# Shaping a nanobody against a PIN domain-containing protein

The target is a PIN domain-containing protein from Cyanophyceae.

Target sequence: MITDKVVIDSSVAIKWFIAQDYSLEANKILDAYQSQEITLIAPDLIYAEIGNIVWKIQRFQGLTNQDAEMIIDLFQQIQLKIFPADELLKDAYQFAVNYQRTVYDSLYLALSIRENCKFITADAKLYNAIYPKIQNIQLIKDWI

Starting nanobody, numbered sequentially along the chain: EVQLVESGGGLVQAGGSLRLSCVASGITSSSSSRAWYRQPPGNERDWVATILGSFRQYADSVKGRFTVSRDNAKNTLYLQMNSLEPEDTATYYCWDHYRQIWGQGTLVTVSS

This is the structural model for those sequences.
Amino acid sequence: MITDKVVIDSSVAIKWFIAQDYSLEANKILDAYQSQEITLIAPDLIYAEIGNIVWKIQRFQGLTNQDAEMIIDLFQQIQLKIFPADELLKDAYQFAVNYQRTVYDSLYLALSIRENCKFITADAKLYNAIYPKIQNIQLIKDWI
Amino acid sequence: EVQLVESGGGLVQAGGSLRLSCVASGITSSSSSRAWYRQPPGNERDWVATILGSFRQYADSVKGRFTVSRDNAKNTLYLQMNSLEPEDTATYYCWDHYRQIWGQGTLVTVSS
């Protein structure tokens, strides 16, 4: 059985562990995944990005080591379907050149196009730079 | 098993202050992300503030006016609201993010 696929990035995933603006919408995406209504996919870069976000919070904003480790463990338990960056690199590089975005952001775009699915992000600057030229991208606030 | 109960809401004049409390009962963990949300009349719930350990984060609309804190001995989360404005009128909810549990809410009405 084929379920709808959704690409998410770290701007969405962090909202599962730290209550922020649009965390309720992010939780609906996680609920849909846990109910097997959708499949969550991402480039392997997402692990480094979550790690760096948590590290910055711990270093500069007072998160304890135990809380940081718990967030990392909880994220790994979600078991996203992961795509290696090397398989996406050629397409991501072309998007980075064409849309003047980083290769990092472009990995997510390349994956969503390759898998013919939505890319959900909480990064409004990324969304505004790409939409409507690439219509696969959607802001988390508009999910549902 | 875990319950959140808010209190401290009421009617206050613009410019005034209120302190909301959220008492957690049942088996609790100090490592949960806790938050305050508010629901203005006829609107969706909006995020207000988050506390996780020493980390605190606030919505732009309340920065400098609201302060979140906790008392671990009492399992209580606080929201100190200063310089209240009529647009702060809402039902305020306590949220345990990891357990996805809401409190019942406490109404804050700010009159002009």

All structures here are predicted, and every outcome is computed from them rather than measured.

## Trial 1

Problem: In the nanobody's CDR2 loop, what follows from mutating S to L at position 54?

Solution: The mutation is predicted to weaken binding. Serine only brushes the target's Q61 and G62, where a helix gives way to a loop. With leucine, the complex cannot be modelled reliably, so a larger, greasy side chain may suit this edge poorly. The starting design remains the current lead.

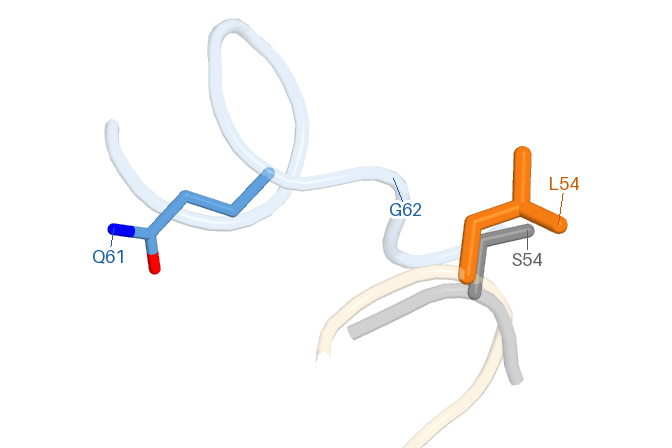
S to L at position 54, overlaid on the earlier pose near target Q61 and G62, with the old side chain gray, the new one orange and target residues blue. Throughout, dashed lines are the polar contacts of just the one model drawn; the text follows the consensus of the predictions, so the two can differ.

## Trial 2

Problem: How does an aromatic ring fare at the same CDR2 site, with S to F at position 54?

Solution: This variant ranks lower than the current lead. Serine's light touch on target Q61 and G62 again gives way to an uncertain arrangement. Leucine and phenylalanine share bulk and lack a hydroxyl, which suggests a preference for something small or polar.

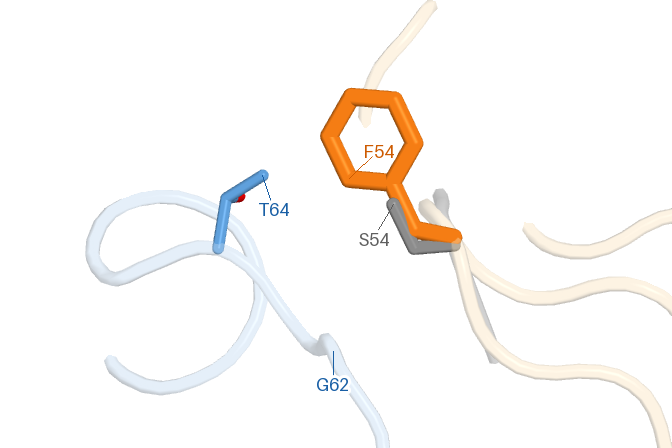
S to F at position 54, overlaid on the earlier pose beside target G62 and T64.

## Trial 3

Problem: What is the effect of T to Y at position 50, also in CDR2?

Solution: The modelled interaction gets weaker. Threonine hydrogen bonds to the backbone of A19 in a target loop, while the tyrosine variant has no dependable placement. Both residues carry a hydroxyl, but tyrosine holds it much farther out, probably too far for the same bond.

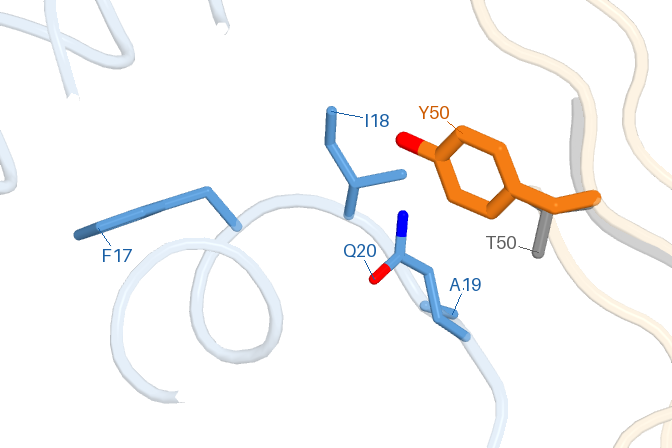
T to Y at position 50, overlaid on the earlier pose against target F17, I18, A19 and Q20.

## Trial 4

Problem: Turning to CDR1, what does S to R at position 33 do?

Solution: It is predicted to be deleterious. The nanobody's S33 also hydrogen bonds to the backbone of target A19, and with arginine the docking becomes uncertain. A long, charged side chain may not fit where serine sits so close to the target's main chain.

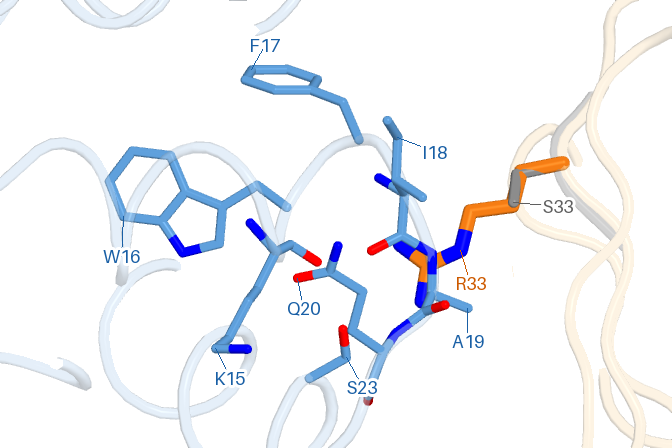
S to R at position 33, overlaid on the earlier pose beside target K15 through Q20 and S23.

## Trial 5

Problem: In CDR3, how does Y to V at position 98 compare with the current lead?

Solution: Valine ranks lower. Tyrosine hydrogen bonds to the backbone of target F17 and rests against F17 and M70, both in helices. The variant yields no trustworthy complex. Valine is hydrophobic too, but presumably lacks the reach and polar tip that serve this patch.

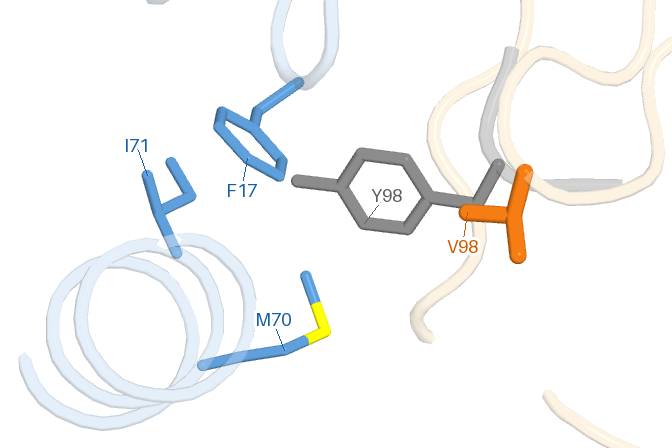
Y to V at position 98, with target F17, M70 and I71.

## Trial 6

Problem: What happens in CDR1 with S to A at position 31?

Solution: Predicted binding weakens, and the current lead stays. Serine just grazes D67 and M70 on a target helix, yet the alanine variant cannot be placed with confidence. The mutation removes only a hydroxyl, so that group may matter near the acidic D67 more than the faint contact suggests.

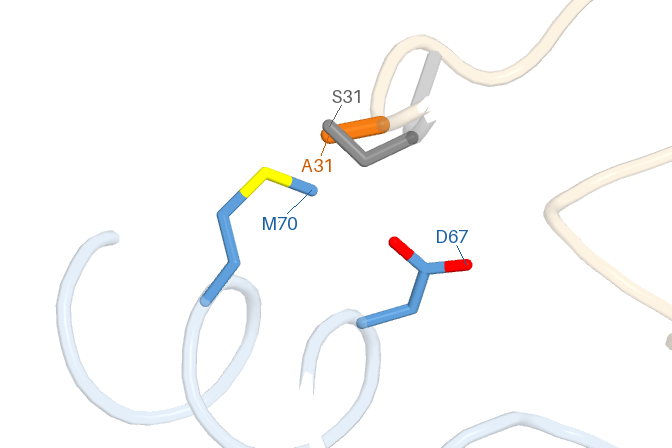
S to A at position 31, with target D67 and M70.

## Trial 7

Problem: What comes of exchanging one positive residue for another in CDR2, with R to K at position 56?

Solution: The mutation is predicted to be beneficial, and this variant becomes the current lead. Neither arginine nor lysine keeps a steady contact with the target. Elsewhere, the nanobody's T50 now packs against target A19. The effect may be indirect, since contacts at position 56 do not explain it.

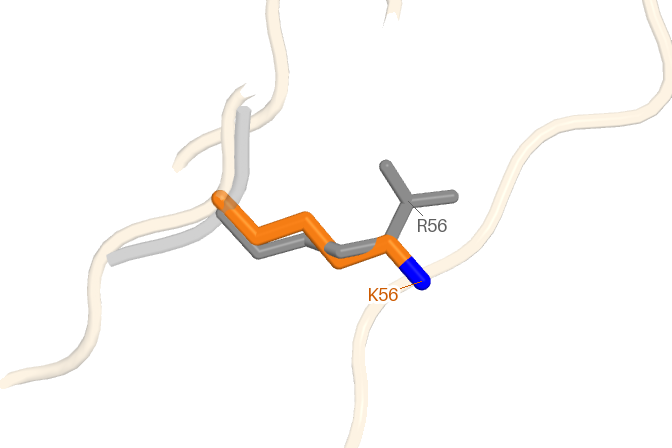
R to K at position 56, with no target residue near enough to be drawn.

## Trial 8

Problem: With K56 in place, how does G to E at position 53 in CDR2 fare?

Solution: It ranks far lower than the current lead. Glycine lies just within reach of target D67, and the glutamate variant has no reliable binding geometry. Repulsion between the acids is plausible, but so is simple crowding or the loss of glycine's backbone flexibility.

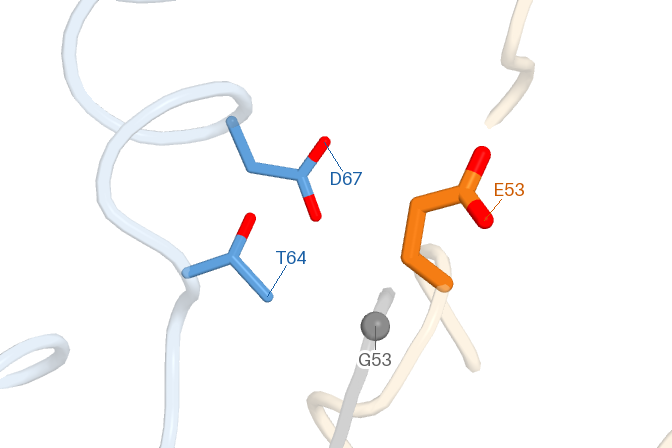
G to E at position 53, with target T64 and D67.

## Trial 9

Problem: What does H to N at position 97 do in CDR3?

Solution: The modelled interaction gets much weaker. Histidine hydrogen bonds to the backbone of target K15 and W16 and nestles against F17, I18 and A19, where a helix runs into a loop. With asparagine, the nanobody's placement is uncertain. An amide can hydrogen bond too, but probably cannot match the ring's reach and packing surface.

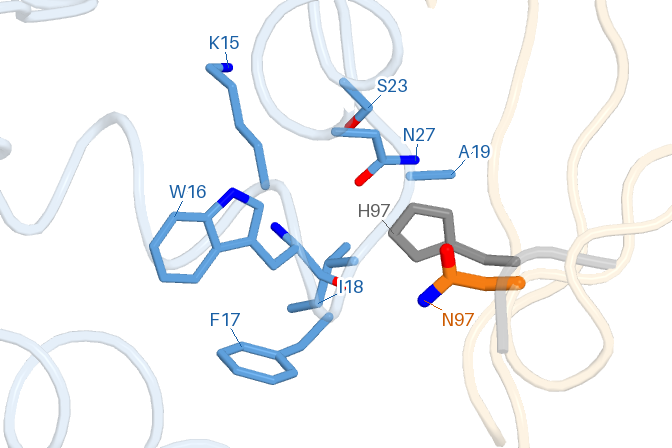
H to N at position 97, overlaid on the earlier pose among target K15 through A19, S23 and N27.

## Trial 10

Problem: Back in CDR1, what is the result of S to T at position 33?

Solution: Threonine is predicted to weaken binding. In the current lead, serine lightly touches target F17, I18 and A19, whereas the variant gives no convincing complex. Threonine keeps the hydroxyl and adds just a methyl group. Taken with the arginine result, this suggests very little spare room.

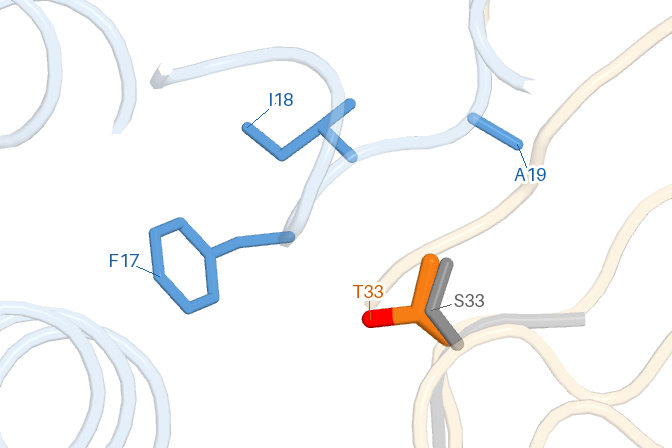
S to T at position 33, with target F17, I18 and A19.

## Trial 11

Problem: How does the current lead respond to T to V at position 50 in CDR2?

Solution: The mutation is predicted to be strongly deleterious. Threonine both packs against target A19 and hydrogen bonds to its backbone, and with valine no arrangement is dependable. Valine has nearly the same shape but a methyl in place of the hydroxyl, which points to the hydrogen bond as the important feature.

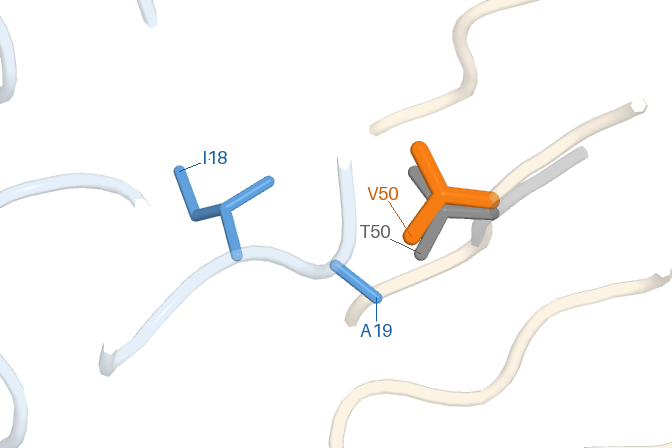
T to V at position 50, with target I18 and A19.

## Trial 12

Problem: What follows from adding a hydroxyl to a CDR2 ring, with F to Y at position 55?

Solution: The variant ranks higher and takes over as the current lead. Both rings lie against the target's I18, I57, Q61 and L63, so the unchanged contacts do not account for the gain. Tyrosine may suit a mostly hydrophobic patch with a polar rim, though no new hydrogen bond appears.

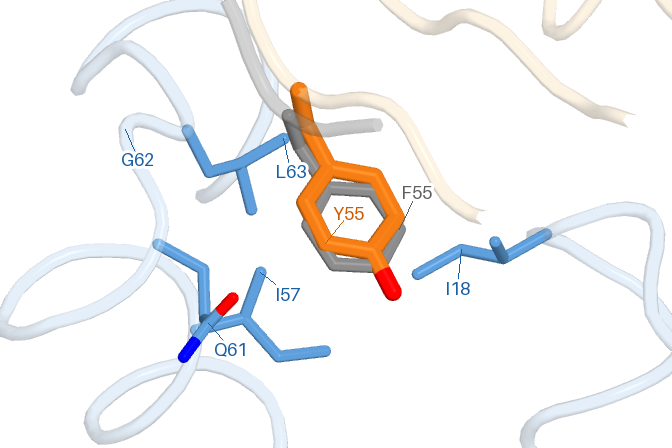
F to Y at position 55, with target I18, I57, Q61, G62 and L63.

## Trial 13

Problem: With K56 and Y55 carried forward, what does Q to R at position 100 in CDR3 do?

Solution: It is predicted to strengthen binding greatly, making this the current lead. Glutamine only skims N27 and D31 on a target helix. Arginine packs against N27 and forms a salt bridge with D31. Its extra length and positive charge likely turn a marginal contact into a firm one.

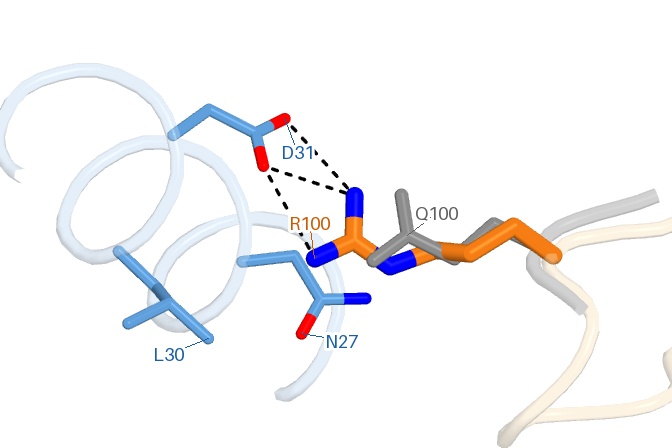
Q to R at position 100, with target N27, L30 and D31.

## Trial 14

Problem: How does arginine fare in CDR2, with T to R at position 50?

Solution: This variant ranks far below the current lead. Threonine packs on target A19 and bonds to its backbone, while arginine leaves the complex poorly defined. Together with tyrosine and valine, it suggests that the site needs both compact size and a hydroxyl.

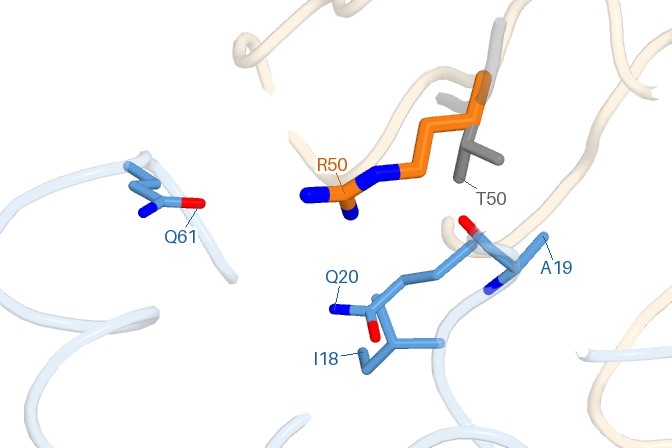
T to R at position 50, with target I18, A19, Q20 and Q61.

## Trial 15

Problem: What is the effect of G to Y at position 53 in CDR2?

Solution: Predicted binding is much weaker, so the current lead stands. Where glycine hardly met target D67, tyrosine packs against T64 and D67. However, the nanobody loses packing elsewhere: W47 on target A19, S54 on G62 and Y98 on L74. The ring may nudge the nanobody out of position. Since neutral tyrosine and acidic glutamate both fare badly, limited space or a need for flexibility fits better than charge alone.

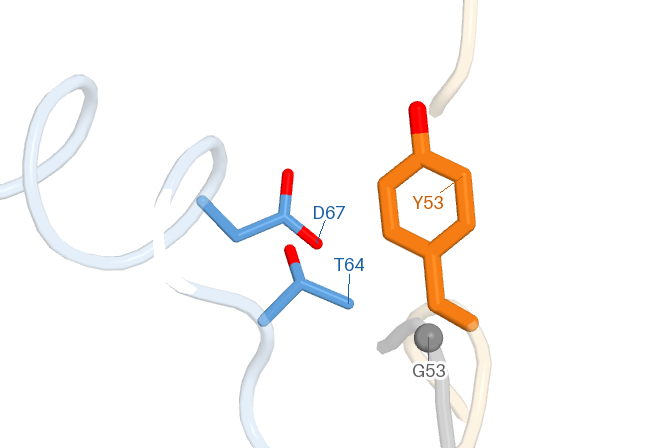
G to Y at position 53, with target T64 and D67.

## What the predictions favor

The best design carries R to K at position 56, F to Y at position 55 and Q to R at position 100. It ranks far higher than the start, and its interface is predicted with confidence.

Final nanobody: EVQLVESGGGLVQAGGSLRLSCVASGITSSSSSRAWYRQPPGNERDWVATILGSYKQYADSVKGRFTVSRDNAKNTLYLQMNSLEPEDTATYYCWDHYRRIWGQGTLVTVSS

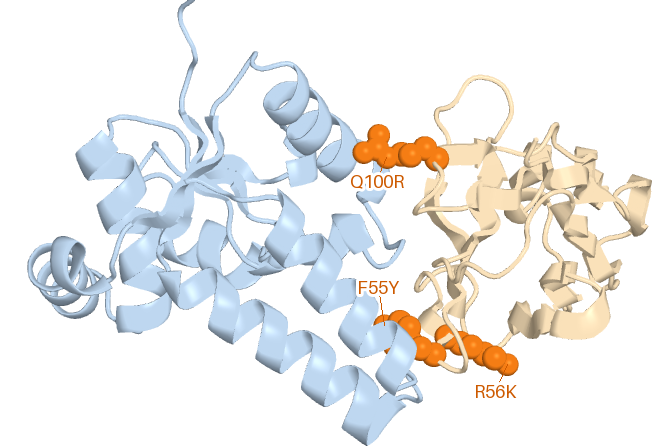
The final complex, with the target pale blue, the nanobody pale orange and side chains that differ from the start as orange spheres.

The predictions favor a binder that grips the target's backbone from K15 to A19. The nanobody's S33, W47 and T50 hydrogen bond to target A19, its H97 to K15 and W16, and its Y98 to F17. Positions 33 and 50 do best with serine and threonine respectively, and positions 97 and 98 with rings that both bond and pack.

Around this core, the models favor nanobody Y55 against target I18, I57 and Q61, a long positive side chain at position 100 facing target D31, and a hydroxyl at position 31, which bonds to target D67 in the final design. Lysine is preferred to arginine at position 56 for unclear reasons. The nanobody's Y37, W95 and W102 cover target L24, though none was varied.

The changes to avoid, by these predictions, are added bulk at nanobody positions 33, 50, 53 and 54, loss of the hydroxyl at 31 or 50, and smaller substitutes for the rings at 97 and 98.